Side-chain replacements in a nanobody directed at ribosomal protein uL22

Target, large ribosomal subunit protein uL22 from the Microgenomates group: MLIKAEQKFIRMSSTKLRFVANSIRKMDPERAIAYLEYLPKRAAMPLVKTIKQALANARNNLKLTDNLVIRELSVGEGPRYKRGMAASKGQYHPIVKKTAHIRVILETVEQKKGGKRWDKKLTQSVSEQA

Starting binder, a 126-residue nanobody (VHH): QVQLVESGGGLVQAGGSLRLSCAASGNIPDFYRMGWYRQTPGSQRELVATIAMMRLLPAGNTNYVDSVKGRFTISGDNAKNTVYLQMSSLKPEDTAVYYCNLGPLPPYYDGGYNYWGQGTQVTVSS

The two are predicted to dock like this:
């Protein structure tokens, strides 16, 4: 099953958003949010918002209990807005405001076999303490 | 700085059910993992189930050891920082001390903390 969330017309360049999106595309959605909220970059927050919306759609609205993976995390270029103040007598200073779109598609997956690598690392740490 | 209080263990006949609970209190992070591990005498502590916990979101992805899939269900109540392990179709080999755990979400971590409960005995008789 696929779950979609989008944020459109984000006032940020698609290049900045895509750079951050590439770092988390292979993570579980929850890990991605935790990583992005720790990251000191403005471009992280629109991605967090979109992933949280997709999780809320799946868990709250659709009542899904299956595990979710990121099937798609894409950043598209949106419209550009030319902003400038015309000054008298031919002075025009254009400012181009770039926008972007984010699409998140989550996919349900069957229960995973065994523990993940990070779960096994945690288990070993406890055993050494005991 | 984090305390874990487990409950729900006991003696049950094979095929029966138990529900374990673990409530976390204290200085709890916004994003963390909770889960259950189990141990029999002479063996290493074995992962049973984990769940991603997040403040302001529903509880996240779960993982299970193969031997309990379809029989055990982990769930979380993020408002209470509490996780539950619903154990059904219990078998004698499920007999163990069950430990609640709270730790960070990999692949990053926010200090490497790792908290354990005292354990609760689950005994499944024939």
């Amino acid at each position: 099953m696929l779950i979609k969330a989008e944020q459109k017309f984000i006032r940020m360049s698609s290049t900045k958003l895509r750079f951050v999106a590439n770092s988390i595309r292979k993570m579980d959605p929850e890990r991605a949010i935790a990583y992005l909220e720790y990251l000191p970059k403005r471009a992280a927050m629109p991605l967090v918002k979109t992933i949280k919306q997709a999780l809320a759609n799946a868990r709250n609205n659709l009542k899904l209990t299956d595990n979710l993976v990121i099937r798609e995390l894409s950043v598209g270029e949106g419209p550009r807005y030319k902003r400038g103040m015309a000054a008298s007598k031919g002075q025009y200073h254009p400012i181009v405001k770039k926008t972007a779109h984010i699409r998140v598609i989550l996919e349900t997956v069957e229960q995973k076999k065994g523990g993940k690598r990070w779960d096994k690392k945690l288990t070993q740490s406890v055993s050494e303490q005991a | 700085q984090v305390q874990l209080v487990e409950s729900g263990g006991g003696l049950v006949q094979a095929g029966g059910s138990l529900r374990l609970s673990c409530a976390a209190s204290g200085n709890i992070p916004d994003f963390y993992r909770m889960g259950w591990y189990r141990q029999t005498p002479g063996s290493q502590r074995e992962l049973v189930a984990t769940i991603a916990m997040m403040r302001l979101l529903p509880a996240g992805n779960t993982n299970y050891v193969d031997s309990v899939k379809g029989r055990f269900t982990i769930s979380g109540d993020n408002a209470k920082n509490t996780v539950y392990l619903q154990m059904s179709s219990l078998k004698p080999e499920d007999t163990a001390v069950y430990y609640c755990n709270l730790g960070p979400l990999p692949p990053y971590y926010d200090g490497g903390y790792n908290y354990w409960g005292q354990g609760t005995q689950v005994t499944v008789s024939s």

The site centred on two helical stretches of the target, P29 to Y38 and K52 to N60, and the segment around N67 and L68. Initially, binder F31 in CDR1 lay against target I33, A34 and E37, CDR2 met target E30, K52, R59 and N60, and CDR3 met target R31, Y35 and Y38. The framework reached target N67, L68 and the C-terminal tail. Numbering is sequential along each chain and follows no antibody scheme.

All structures and binding outcomes were computed, and none was measured. Each variant was made from, and compared with, the best design so far, called the template.

The first variant was L57I+A59Y+L105R, and its predicted binding was weaker than that of the starting template. Binder L57 had rested on target K52, while A59 grazed target R59 and L105 grazed target E30 and A34. The variant could not be placed reliably, so its contacts offered no explanation, and it was set aside.

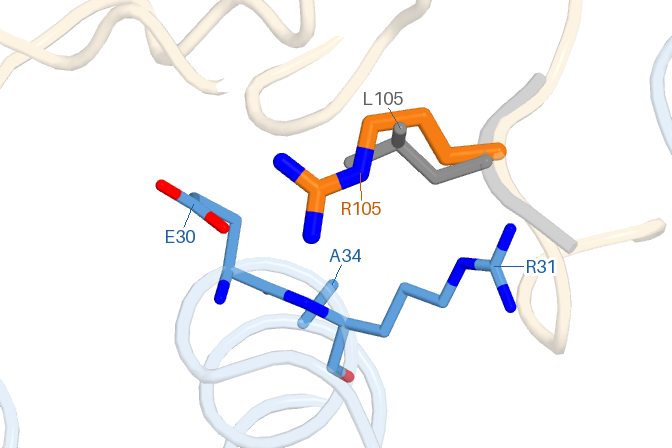
L105R, laid onto the template's pose near target E30, R31 and A34, with the old side chain gray, the new one orange and target residues blue. These views use one predicted model apiece and draw its polar contacts as dashes; the text goes by what most predictions agree on, which may be fewer bonds.

Relative to the template, F31R+L57G+L105I made the modelled interaction weaker, and the template stood. No dependable pose emerged. Arginine put a charge where binder F31 had covered the nonpolar target I33 and A34, and glycine removed the side chain that met target K52. Either could have been costly, as could the reshaping of binder L105.

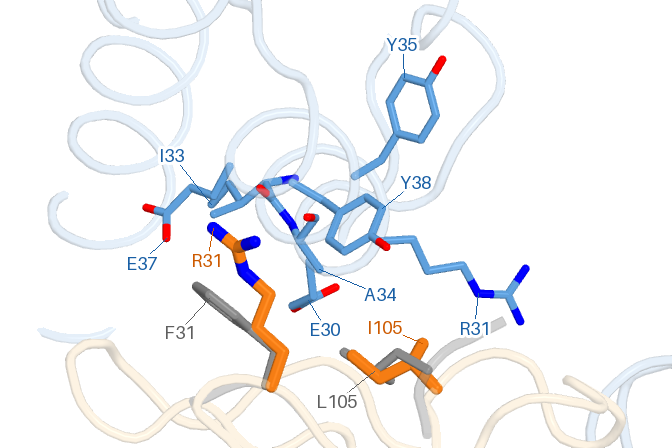
F31R and L105I, laid onto the template's pose near target E30, I33, A34 and E37.

What R33M+M54Y+P107D produced was weaker predicted binding, and it was dropped. Binder R33 had contacted target W118 and L122, M54 had met target E30, and P107 had met target R31. An aspartate might in principle pair with that arginine, but the modelled complex was too uncertain to show any such pairing.

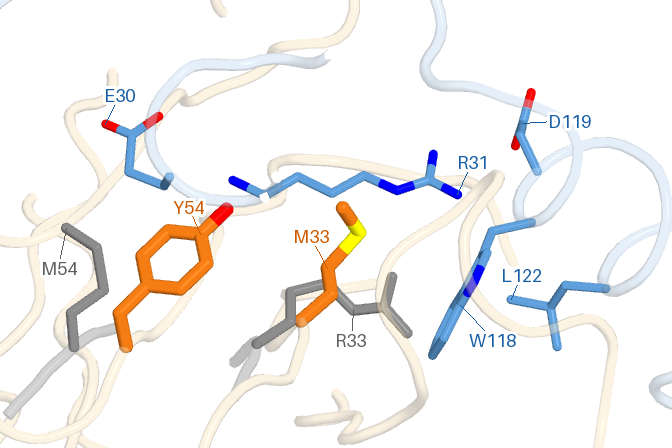
M54Y and R33M with target E30, R31, W118, D119 and L122.

The L57F+P106V+Y109V variant gained greatly in predicted affinity and became the template. Where binder L57 had met only target K52, F57 also reached L55 and A56, suggesting that the ring covered more of this helix's nonpolar surface. Binder V106 lay against target R31 and Y35, giving up proline's backbone hydrogen bond to R31 and its contact with W118. Binder V109 settled against target Y35 and Y38, where tyrosine had made no lasting contact. The pose shifted, bringing binder M54 onto target I33 and taking binder R33 and L47 off the target's tail. No single replacement could be credited.

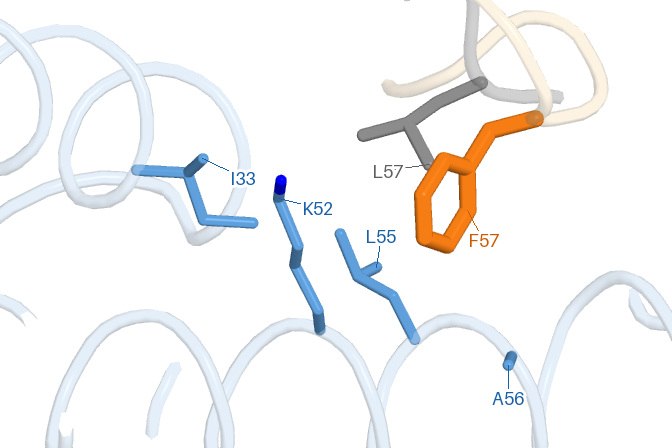
L57F with target I33, K52, L55 and A56.

The next change was T50V+V109F+D110Y, and the binder's computed hold on the target was looser. The binder adopted a different pose. Its F109 left target Y35 and Y38 for target N67, V69 and V109, with a backbone hydrogen bond to D28. Binder V50 found target L64, and Y110 exchanged aspartate's contact with target Y38 for a backbone hydrogen bond to R31. These contacts apparently did not compensate for the old arrangement, and the template was kept.

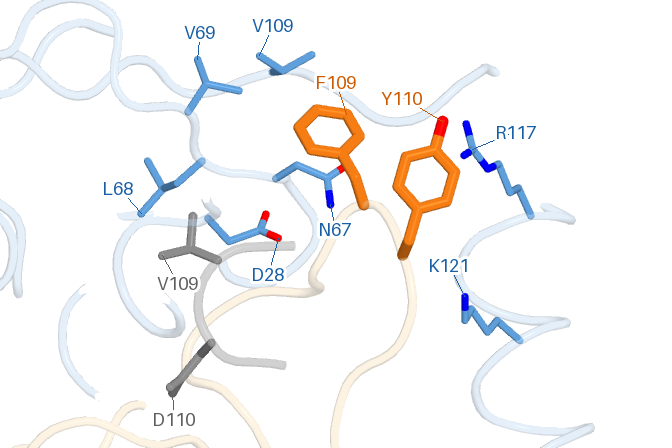
V109F and D110Y, with the old binder laid onto the new pose, near target D28, N67, V69 and V109.

For F31H+V106W, predicted binding was far weaker than that of the template, which was retained. No trustworthy placement was found. Histidine offered a smaller, more polar ring to target I33 and A34, and tryptophan may have been too bulky for valine's place beside target R31 and Y35.

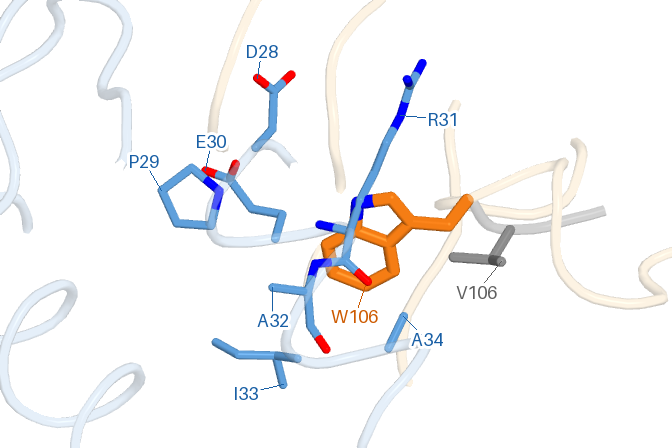
V106W, laid onto the template's pose beside target D28 to A34.

Compared with the template, F57H+V109I made the expected interaction far weaker and was discarded. Binder I109 still met target Y35 and Y38, but H57 kept only target K52. As the pose shifted, binder M54 lost target L55 and binder L105 lost target A34. This suggested that the polar imidazole was a poor substitute for a phenyl ring beside target L55 and A56, although the larger isoleucine may have contributed.

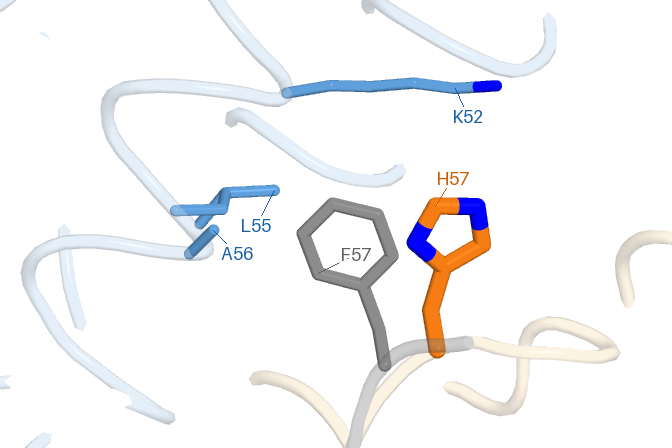
F57H with target K52, L55 and A56.

F57Y+V106L+V109D produced far weaker modelled binding and was not carried forward. Binder Y57, like histidine, met target K52 alone, and D109 had no stable contact in place of valine's with target Y35 and Y38. In the shifted pose, binder L106 added target A34 while L105 lost it, and binder R33 regained target W118. A hydroxyl and a carboxylate plausibly suited these sites less well than the hydrocarbon side chains had.

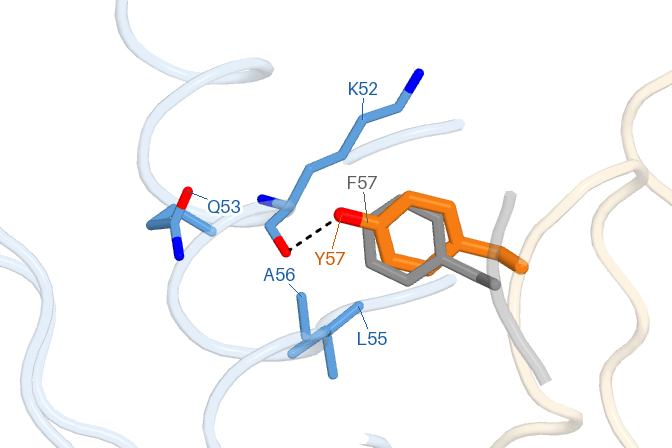
F57Y with target K52, Q53, L55 and A56.

The F31I+V106P+V109Y variant lost predicted affinity, leaving the template unchanged. Binder I31 kept target I33 and A34 but not E37. The restored starting residues, P106 and Y109, only brushed target R31 and Y35, respectively. The pose moved, and packing was lost between binder N61 and target E30 and between binder L105 and target A34. Since F57 was still present, the result hinted that the CDR3 valines mattered too, though F31I confounded the comparison.

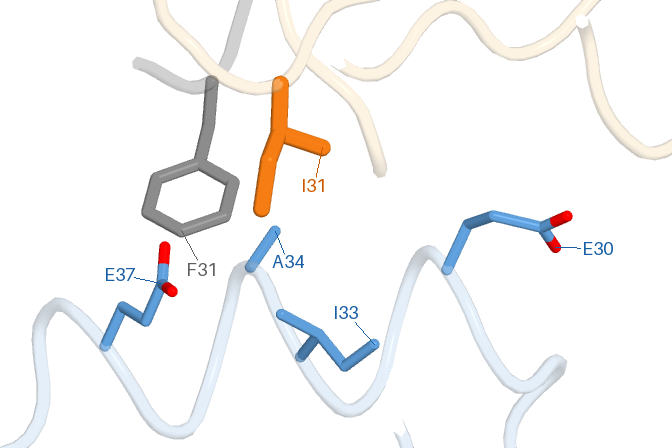
F31I with target E30, I33, A34 and E37.

With F31M+V106P+V109Y, the computed hold on the target was far looser, and the template stayed. The valines that met target R31, Y35 and Y38 were again removed, and this time no reliable pose resulted. Only binder position 31 differed from the preceding variant, so flexible methionine appeared less suitable than isoleucine beside target I33 and A34, at least in this background.

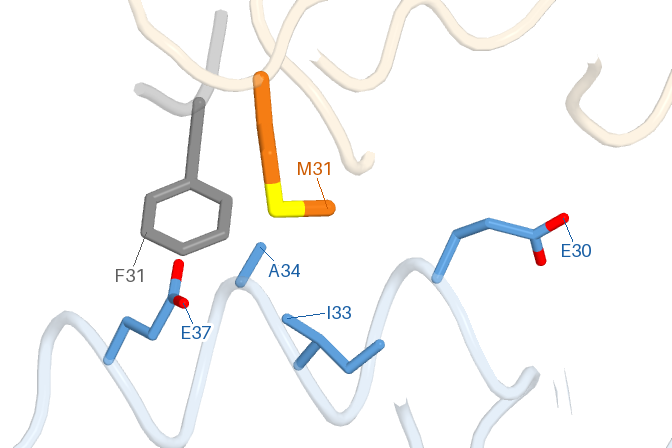
F31M with target E30, I33, A34 and E37.

L105F+V106I was assessed next, and its predicted binding was far weaker than the template's, so it was dropped. Binder L105 had fitted against target E30, R31 and A34, and V106 against target R31 and Y35. Enlarging both neighbours may have crowded the helix, but there was no credible pose to confirm this.

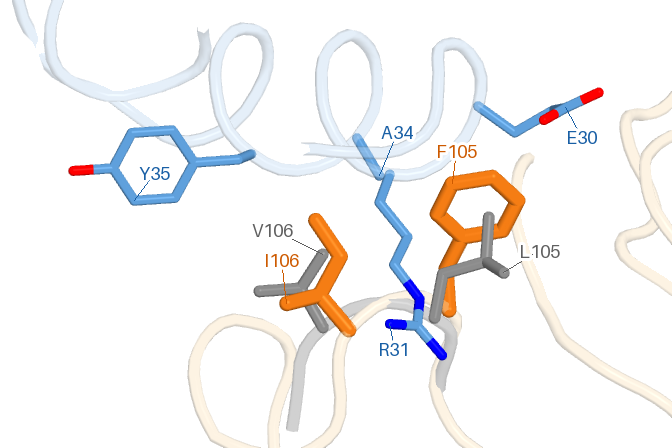
L105F and V106I, laid onto the template's pose near target E30, R31, A34 and Y35.

Relative to the template, F31L+A52L+L105P made the modelled interaction far weaker and was not kept. The replacements removed the ring over target I33, A34 and E37, added bulk against target E30, and constrained the CDR3 backbone where leucine had met the same helix. The new contacts could not be determined, leaving the cause unresolved.

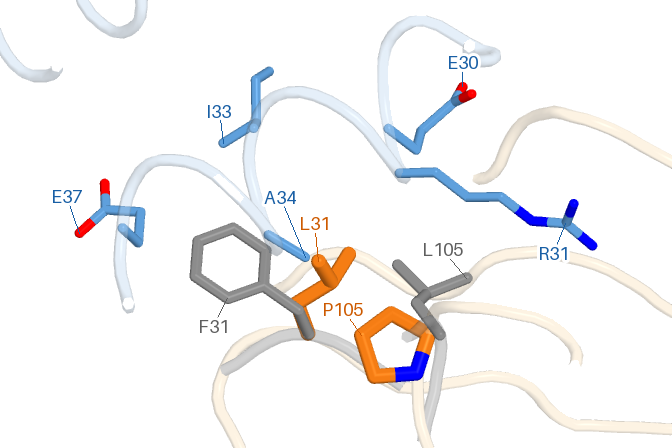
F31L and L105P, laid onto the template's pose near target E30, R31, I33, A34 and E37.

The F31I+P58H variant gained predicted affinity and became the template. Binder I31 only skimmed target I33, A34 and E37, and binder L105 lost target A34, but CDR2 engaged more closely in the shifted pose. Where P58 had rested on target R59 and N60, H58 lay against N60 and formed a backbone hydrogen bond to it. Binder L56 and A59 gained backbone hydrogen bonds to target N60 and R59, respectively, and F57 extended to R59. Removing proline may have freed the loop to make these bonds, but neither replacement was tested alone.

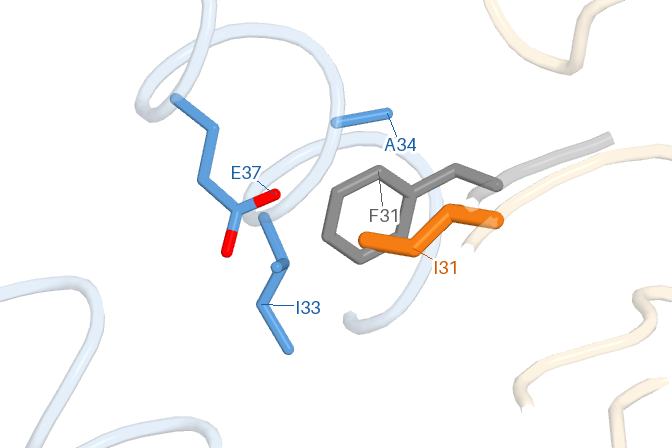
F31I with target I33, A34 and E37.

The change A52S+F57G left the expected hold on the target far looser, and the template was retained. Glycine deleted the ring that had spanned target K52, L55, A56 and R59, while serine added a hydroxyl beside target E30. Loss of the ring seemed the likelier cause, although the variant had no well-defined pose.

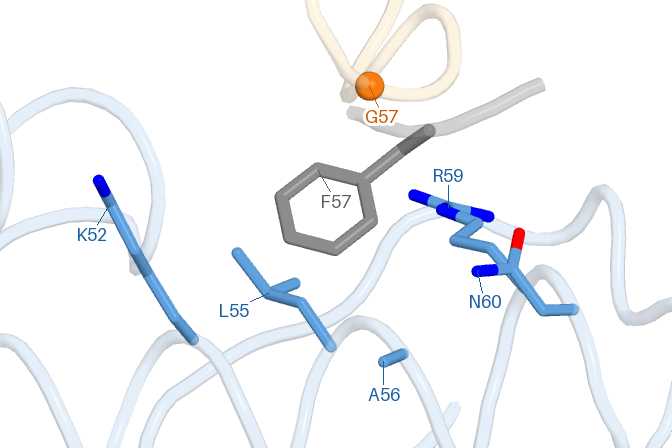
F57G with target K52, L55, A56, R59 and N60.

For P29S+H58P, predicted binding was on par with that of the template, which stayed in place. Binder position 29 made no persistent contact as either residue. P58 returned to target R59 and N60 without histidine's backbone hydrogen bond. Binder A59 lost its bond to target R59, F57 its contact with that residue, and M54 its contact with target L55. In exchange, binder I31 settled against target E30 and A34, and Y108 hydrogen-bonded to target K121. H58 thus appeared dispensable in this background, perhaps because other contacts compensated.

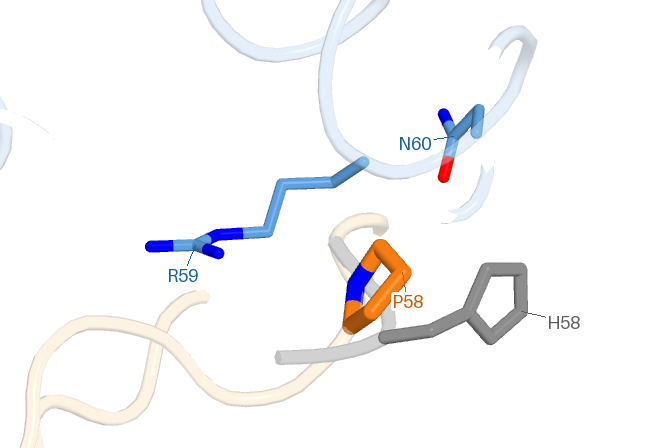
H58P, with the old binder laid onto the new pose, near target R59 and N60.

The best design overall carried F31I+L57F+P58H+P106V+Y109V. Its predicted binding was far stronger than that of the starting binder, and its interface was modelled with moderate confidence.

Final sequence: QVQLVESGGGLVQAGGSLRLSCAASGNIPDIYRMGWYRQTPGSQRELVATIAMMRLFHAGNTNYVDSVKGRFTISGDNAKNTVYLQMSSLKPEDTAVYYCNLGPLVPYVDGGYNYWGQGTQVTVSS

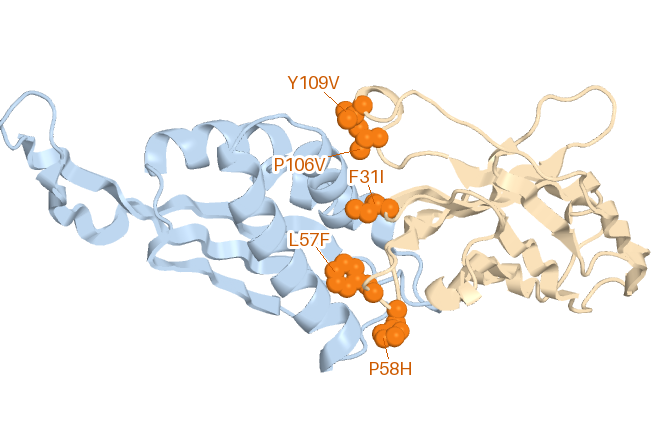
The whole final complex, with the target pale blue, the binder pale orange and the side chains that differ from the start as orange spheres.

Taken together, the predictions favored a binder that met both target helices with nonpolar side chains of closely matched size, though every preference was inferred from combined replacements. In CDR2 they favored phenylalanine at 57 against target K52, L55, A56 and R59, supported by M54 against target E30, I33 and L55 and a small A52 beside E30. In CDR3 they favored L105 against target E30 and R31, with compact valines at 106 against target R31 and at 109 against target Y35 and Y38. Polar anchoring came from backbone hydrogen bonds between CDR2 and target R59 and N60, and from framework N61 and T62 bonding around target E30, R59, N67 and L68. Isoleucine served at binder position 31 when the valines were present, and position 58 accommodated histidine or proline.

The predictions disfavored variants with glycine or a polar ring at binder position 57, larger residues at 106, aromatic or acidic residues at 109, arginine, histidine, methionine or leucine at 31, or any of the tested replacements of A52 and L105.